User: The target is a bacterial DUF2442 domain-containing protein: MVVSIEKADYKGEYVINLRFSDGLERNIDFRSFLQSAKNPMTKKYLDKELFKTFTIDYGDLIWNDYEMCFPVWDLHEGRI

The starting antibody Fv is: VH: QITLKESGPTLVKPTQTLTLTCTVSGFELRRSNIHWIRQPPGKALEWLGVIRPKGRKIYNAAFMSRLTITKDNSKNQVVLTMNNMDPVDTATYYCARMVGFSYAFDYWGQGTLVTVSS VL: DIQMTQSPSSLSASVGDRVTITCKASQDIEVLVAWYQQKPGKAPKLLIYDNDTLHTGVPDRFSGSGYGTDFTFTISSLQPEDIATYFCQQTQSYYGTFGQGTKLEIK

In silico complex, binder last:
Amino acid sequence: MVVSIEKADYKGEYVINLRFSDGLERNIDFRSFLQSAKNPMTKKYLDKELFKTFTIDYGDLIWNDYEMCFPVWDLHEGRI
Amino acid sequence: QITLKESGPTLVKPTQTLTLTCTVSGFELRRSNIHWIRQPPGKALEWLGVIRPKGRKIYNAAFMSRLTITKDNSKNQVVLTMNNMDPVDTATYYCARMVGFSYAFDYWGQGTLVTVSS
Amino acid sequence: DIQMTQSPSSLSASVGDRVTITCKASQDIEVLVAWYQQKPGKAPKLLIYDNDTLHTGVPDRFSGSGYGTDFTFTISSLQPEDIATYFCQQTQSYYGTFGQGTKLEIK
Repeated sequence: MVVSIEKADYKGEYVINLRFSDGLERNIDFRSFLQSAKNPMTKKYLDKELFKTFTIDYGDLIWNDYEMCFPVWDLHEGRI
Repeated sequence: QITLKESGPTLVKPTQTLTLTCTVSGFELRRSNIHWIRQPPGKALEWLGVIRPKGRKIYNAAFMSRLTITKDNSKNQVVLTMNNMDPVDTATYYCARMVGFSYAFDYWGQGTLVTVSS
Repeated sequence: DIQMTQSPSSLSASVGDRVTITCKASQDIEVLVAWYQQKPGKAPKLLIYDNDTLHTGVPDRFSGSGYGTDFTFTISSLQPEDIATYFCQQTQSYYGTFGQGTKLEIK
């Protein structure tokens, strides 16, 4: 099964609503992931203005040209 | 199943241009940062440059006047071009992948020794 | 540029010994250091990243510690197969800055 992300909408704080190619919509909260990260190049996304710079490229949710990204299926299943 | 492999000439003459190709497998080049790193015999690793997923290139300032990195996502290839080779450029050349949230290099090609000699 | 200075440049030890290699960064890099093993004629192999996290498949006799500018790599009980050159790397930036290496030999 191949799914992609069609749309991503910022919902405040560290929450993004994702719509997948199979019709599923899901809110993903990135707070716990970001707060537990050791690498400052990941932790910098605790800055909400920087966090909001995500884009959808080739069906992927990405920040800064894949500096931060997640497997699409993990997002689909709510695992981060 | 993730592999990188360097290919190209092993002997070049001074002033010639070196062209090396890194062929990747088991992951998508379109989503990856690919780096070139060299190691002169008996010396430390030297970072040369990176090509980012969307094609932005960042080069080590010491080499940027004679270094070009390009890629072709459809061929799974990253190409290093280095002009005006000199005997001091004799080294083993590696391509390597940087993994996501860790900025370490966990997958390396086996390397290719390039000798620059008249 | 962040410089990484390793010591010692070479080291001789016996099987079973505890081996310690240090690396100093020219500026504060928090925990952003990686350690590599390189055997003759081979590419570097990643052992440790983020200072103290073992890469998959790496034996637990390898460890890292430190913070800021001073980092230590330790082999708790040296094995014959650990003969290699070891390098540190700062991982704060996209480009690698590597230590000059420590050649480890069995005496």

How does it sit on the target?

Model: Every structure and outcome here is a computed prediction, not a laboratory measurement. Numbering is sequential along each chain.

Heavy Arg31, Arg52 and Lys54 form salt bridges with target Asp60, Asp65 and Asp57, respectively. Heavy Phe101 rests against target Phe33, Met68 and Phe70. Light Leu32 lies against target Asn39 and Pro40, and light Asp52 pairs with target Lys38.

User: What does heavy K54Q do?

Model: Besides pairing with target Asp57, the lysine lies against target Asp65 and hydrogen-bonds to it through its own backbone. The calculation disfavors the variant. The antibody shifts, with glutamine bonding to the backbone of target Val3 and touching Asp60 and Val72, while heavy Arg31 trades target Asp60 for Asp74. The lysine probably helps fix the original placement.

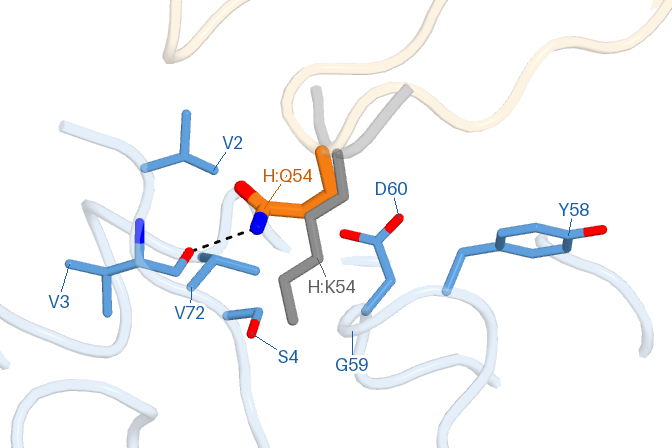
Heavy K54Q, with the old side chain gray, the new one orange, and target residues including Val3, Asp60 and Val72 blue. In every panel, a dashed line is a polar contact in that particular model; a bond that most other predictions lack is treated as absent in the text.

User: What about heavy R31Y?

Model: The arginine pairs with target Asp60 and leans on Tyr66. Tyrosine is strongly disfavored, and no reliable pose emerges. A neutral, rigid ring presumably cannot replace a flexible, positive side chain beside an aspartate.

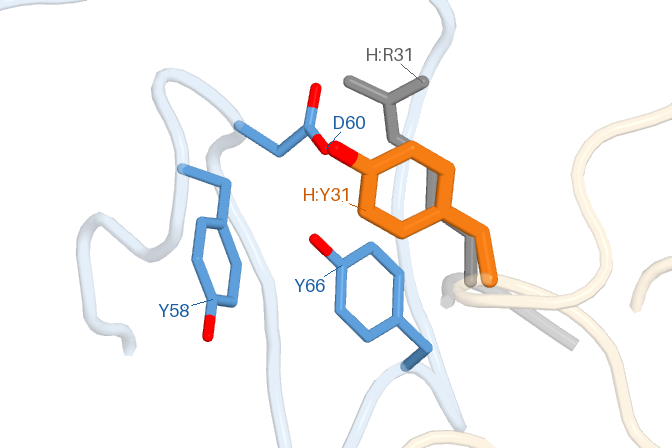
Heavy R31Y with target Tyr58, Asp60 and Tyr66.

User: And heavy R52Q?

Model: This arginine supplements its salt bridge with hydrogen bonds to the backbone of target Asn64 and Asp65. The mutation is disfavored, leaving the antibody's placement uncertain. Glutamine can donate hydrogen bonds too, so the missing reach and charge are the likely problem.

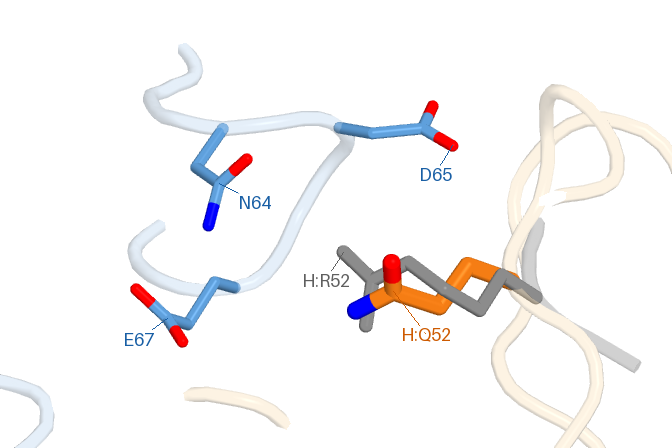
Heavy R52Q with target Asn64, Asp65 and Glu67.

User: How does heavy R31D fare?

Model: It replaces the arginine that meets target Asp60 and Tyr66. The calculation strongly disfavors it and gives no dependable pose. Reversing the charge plausibly turns attraction to target Asp60 into repulsion.

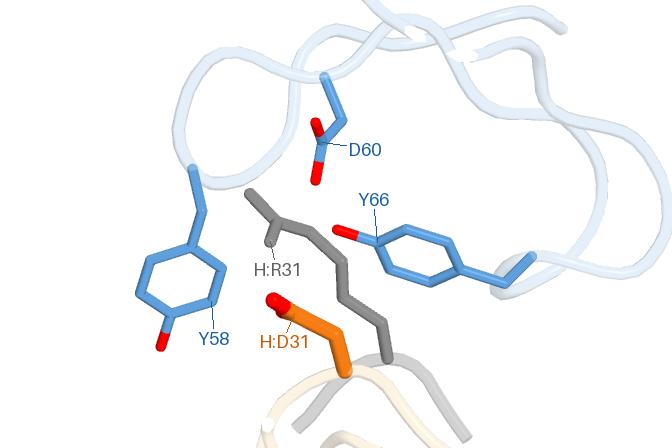
Heavy R31D with target Tyr58, Asp60 and Tyr66.

User: What happens with heavy Y103T?

Model: This CDR-H3 tyrosine lies against target Asn39 and Met41. Threonine is strongly favored, and the variant replaces the start as the best design so far. The target Met41 contact remains, and heavy Arg30 gains a salt bridge to target Asp60 and a hydrogen bond to Tyr66. In this setting, a smaller side chain may let the heavy chain settle more comfortably.

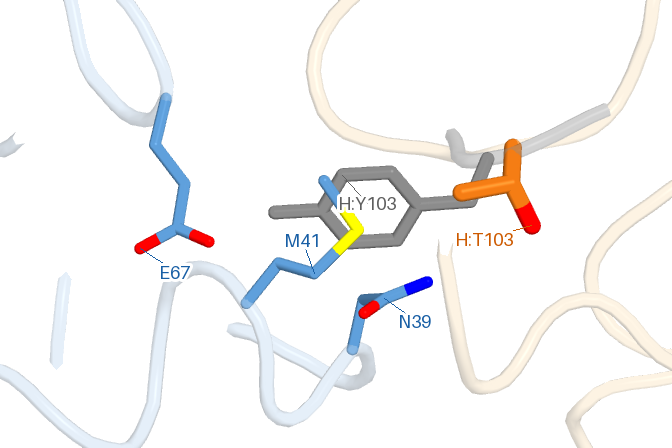
Heavy Y103T with target Asn39, Met41 and Glu67.

User: On that design, what does heavy R56S do?

Model: This CDR-H2 arginine has no consistent contact with the target. The calculation is indifferent, so the mutation is not kept. Serine only grazes target Asp65, suggesting little is lost or gained.

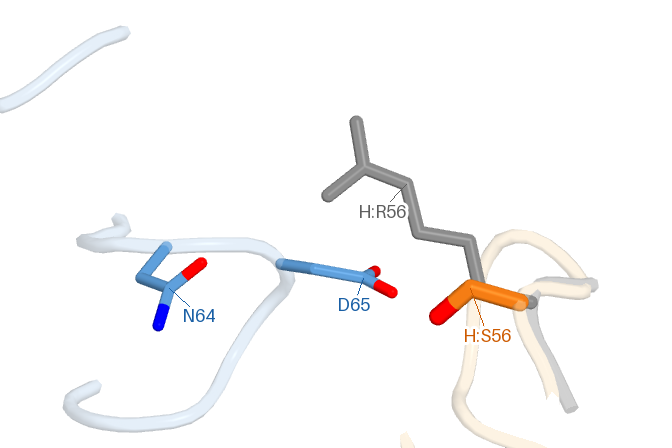
Heavy R56S with target Asn64 and Asp65.

User: What about heavy R31N/P53R with light L32V?

Model: Heavy Arg31 meets target Asp60 and Tyr66, heavy Pro53 rests on target Asp65 and Tyr66, and light Leu32 covers target Asn39 and Pro40. The combination is strongly disfavored, with no trustworthy pose. Losing the arginine's salt bridge may contribute, but the three effects cannot be separated.

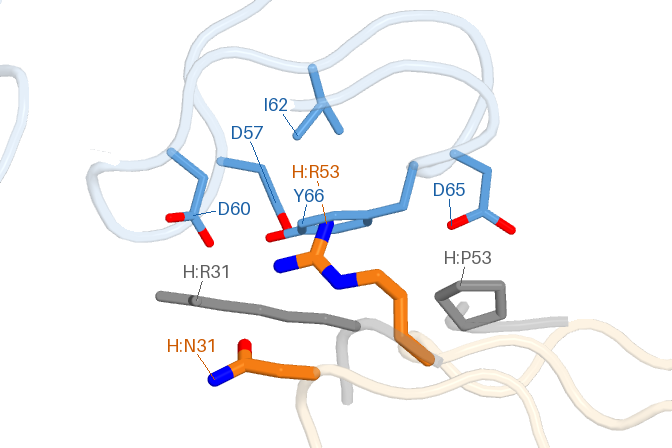
Heavy R31N/P53R with target Asp57, Asp60, Asp65 and Tyr66.

User: And heavy P53H/R56V with light D50Y?

Model: Heavy Pro53 touches target Asp65 and Tyr66, heavy Arg56 has no regular partner, and light Asp50 sits against target Lys38. The calculation strongly disfavors this variant and cannot place it reliably. The two new rings might crowd the interface, though there are no contacts to confirm that.

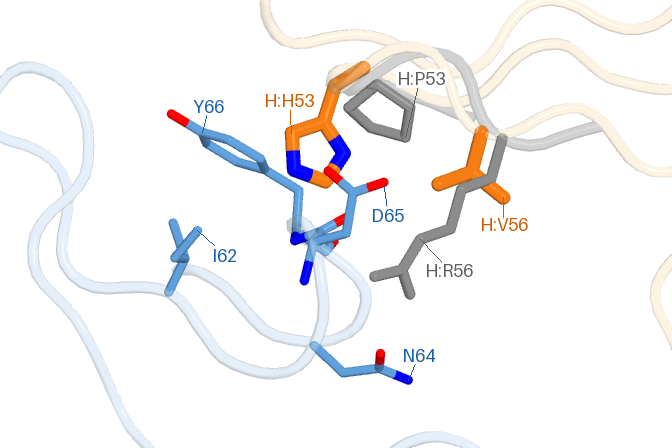
Heavy P53H/R56V with target Ile62, Asn64, Asp65 and Tyr66.

User: What does heavy P53G do?

Model: It removes the CDR-H2 proline ring that rests on target Asp65 and Tyr66. The variant is strongly disfavored, and its pose is unresolved. Glycine gives up both packing and backbone rigidity, and this design apparently has nothing to compensate.

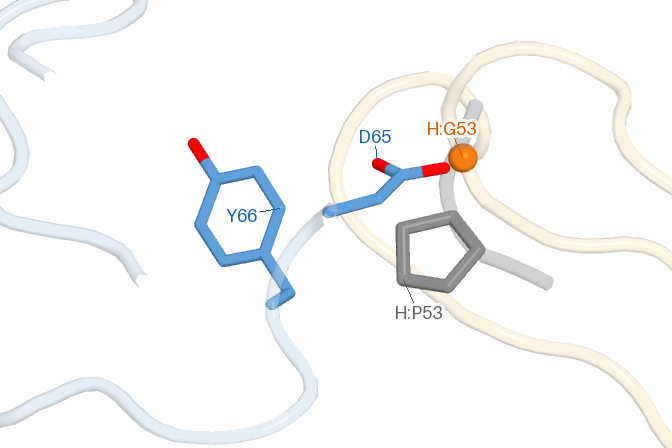
Heavy P53G with target Asp65 and Tyr66.

User: How about heavy F101L with light L32I/Y94V?

Model: Heavy Phe101 nestles among target Phe33, Thr42, Met68 and Phe70. Light Leu32 touches target Asn39 and Pro40, while light Tyr94 lies on target Met41 and hydrogen-bonds to Glu67. The calculation disfavors the set.

Heavy Leu101 reaches only target Phe33 and Met68, light Ile32 meets target Lys38 and Pro40, and light Val94 just brushes target Met41. The backbone bond from light Thr91 to target Asn39 also goes. Smaller replacements for the aromatic rings probably leave the surface less well filled, although no single mutation can be blamed.

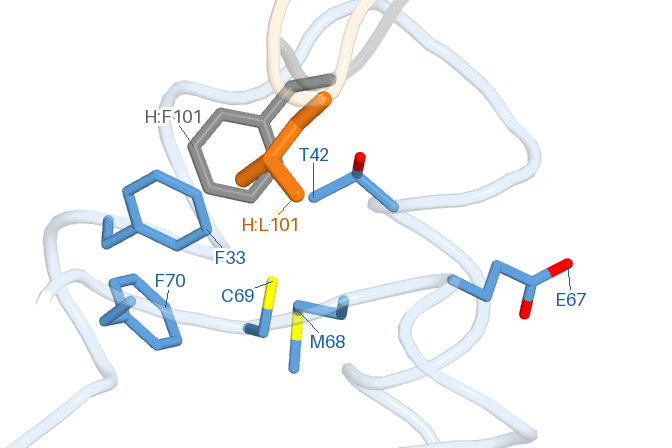
Heavy F101L with target Phe33, Thr42, Met68 and Phe70.

User: What happens with heavy R31V?

Model: The arginine's partners are still target Asp60 and Tyr66. Valine is disfavored. It keeps the contact with target Tyr66 but cannot form the salt bridge, and heavy Phe101 loses touch with target Thr42. Packing alone seems insufficient at this CDR-H1 position.

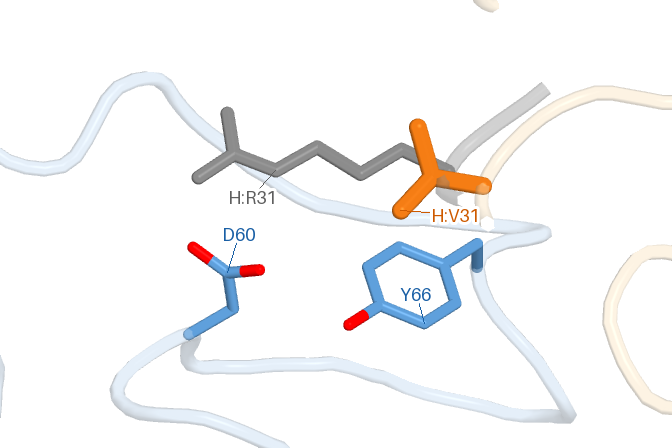
Heavy R31V with target Asp60 and Tyr66.

User: And heavy P53G with light L32N/Q92W?

Model: Heavy Pro53 rests on target Asp65 and Tyr66. Light Leu32 lies against target Asn39 and Pro40, which light Gln92 only skims. This combination is favored by the calculation and becomes the best design so far.

Light Asn32 hydrogen-bonds to target Asn39 and the backbone of Lys38, and light Trp92 covers target Pro40. The backbone of heavy Gly53 bonds to target Asp65, and heavy Asn33 gains a bond to the backbone of target Tyr66. Heavy Arg52 now lies against target Asp65 and Glu67 but loses its bond to the Asp65 backbone, while heavy Arg30 gives up its bonds to target Asp60 and Tyr66.

Since heavy P53G alone is strongly disfavored, the light mutations appear to compensate for it or make its flexibility useful. Their individual shares are unknown.

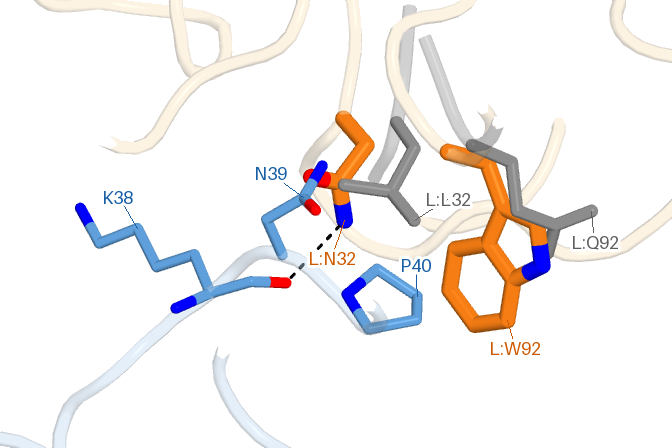
Light L32N/Q92W with target Lys38, Asn39 and Pro40.

User: From there, what does heavy R52N/G53T/K54N do?

Model: All three original residues contact target Asp65. Heavy Arg52 also pairs with target Glu67 and bonds to the Asn64 backbone, and heavy Lys54 lies along target Asp57 and Tyr66. The variant is strongly disfavored, with no credible placement. Removing positive charges beside an acidic loop is a likely cause, and threonine may also restrict the backbone.

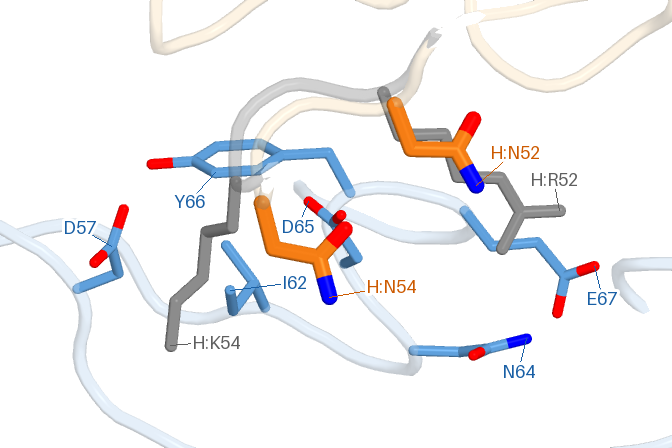
Heavy R52N/K54N with target Asp57, Asn64, Asp65, Tyr66 and Glu67.

User: What about heavy M98L/T103Y with light Y94L?

Model: Heavy Met98 makes no lasting contact, heavy Thr103 now only grazes target Asn39 and Met41, and light Tyr94 rests on target Met41. The variant comes out about level and is not carried forward.

Heavy Tyr103 lies against target Asn39 and Met41 and bonds to Thr42 and the Glu67 backbone. Light Leu94 scarcely reaches target Met41, and heavy Leu98 has no steady partner. Heavy Lys54 trades target Tyr66 for Ile62, and heavy Phe101 loses target Cys69. Gains and losses may cancel, and the cost of tyrosine at heavy 103 seems to depend on its surroundings.

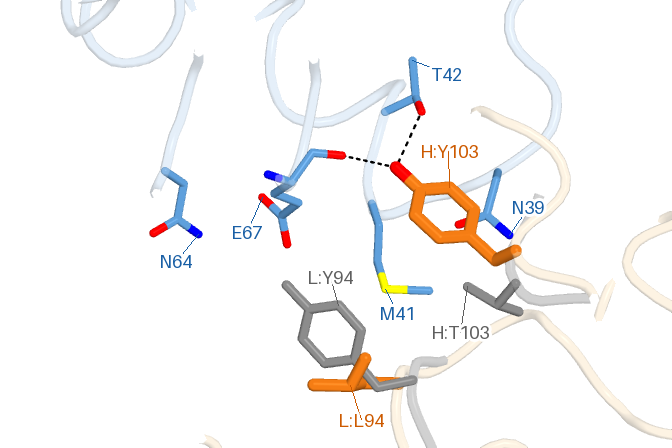
Heavy T103Y and light Y94L with target Asn39, Met41, Thr42 and Glu67.

User: How does heavy N33E with light V31Q/Y94N fare?

Model: Heavy Asn33 bonds to the backbone of target Tyr66, while light Val31 and Tyr94 touch target Lys38 and Met41, respectively. The calculation strongly disfavors the variant.

Both light positions keep their partners, but heavy Glu33 merely brushes target Tyr66 and Glu67. Hydrogen bonds vanish between heavy Arg52 and target Asn64, heavy Gly53 and target Asp65, and light Asn32 and target Asn39. Heavy Arg30 gains bonds to target Asp57, Asp60 and Tyr66, evidently not enough. A negative charge beside the acidic loop may unsettle the interface, though that mutation is not isolated.

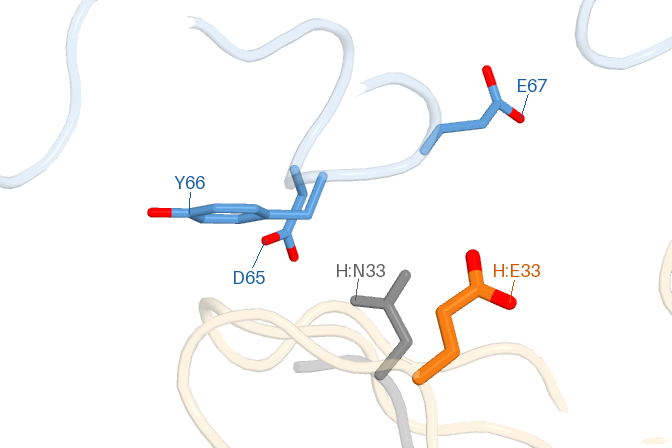
Heavy N33E with target Asp65, Tyr66 and Glu67.

User: What does heavy R56S do in this background?

Model: The arginine now hydrogen-bonds to target Asn64 and lies against Asp65, bonding to it through its own backbone. The calculation has no real preference, so arginine stays. Serine keeps the packing and backbone bond and adds a side-chain bond to target Asp65, while heavy Arg52 stops packing against target Glu67. One polar contact plausibly substitutes for another.

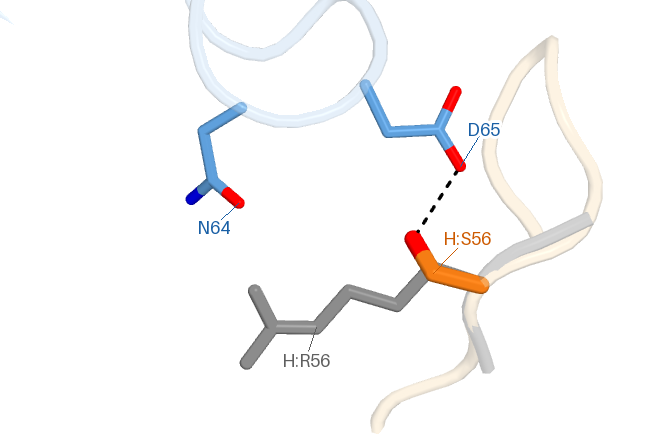
Heavy R56S with target Asn64 and Asp65.

User: Which design is best overall?

Model: The one carrying heavy P53G/Y103T and light L32N/Q92W is strongly favored over the start, and its interface is predicted with confidence. Its sequence is: VH: QITLKESGPTLVKPTQTLTLTCTVSGFELRRSNIHWIRQPPGKALEWLGVIRGKGRKIYNAAFMSRLTITKDNSKNQVVLTMNNMDPVDTATYYCARMVGFSTAFDYWGQGTLVTVSS VL: DIQMTQSPSSLSASVGDRVTITCKASQDIEVNVAWYQQKPGKAPKLLIYDNDTLHTGVPDRFSGSGYGTDFTFTISSLQPEDIATYFCQQTWSYYGTFGQGTKLEIK

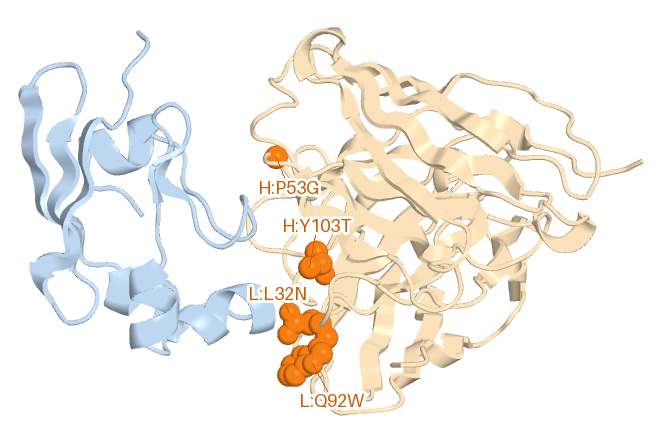
The final complex, with the target pale blue, the binder pale orange, and side chains that differ from the start as orange spheres.

User: What does this target want from a binder?

Model: The predictions favor long, positive side chains facing its acidic surface: heavy Arg31 at target Asp60, heavy Arg52 at target Asp65 and Glu67, and heavy Lys54 near target Asp57. Neutral heavy Asn33 adds a bond to the target backbone, while heavy 56 accepts arginine or serine.

On evidence from combined mutations, they also favor aromatic heavy Phe101 against target Phe33, Met68 and Phe70, polar light Asn32 beside target Lys38 and Asn39, and the broad ring of light Trp92 over target Pro40. Near target Met41, threonine suits heavy 103, though tyrosine is tolerated alongside other changes.

The predictions argue against removing the charge at heavy 31, 52 or 54, placing acidic residues opposite the acidic surface, or replacing heavy Pro53 without support elsewhere. Glycine there is favored only together with light L32N/Q92W.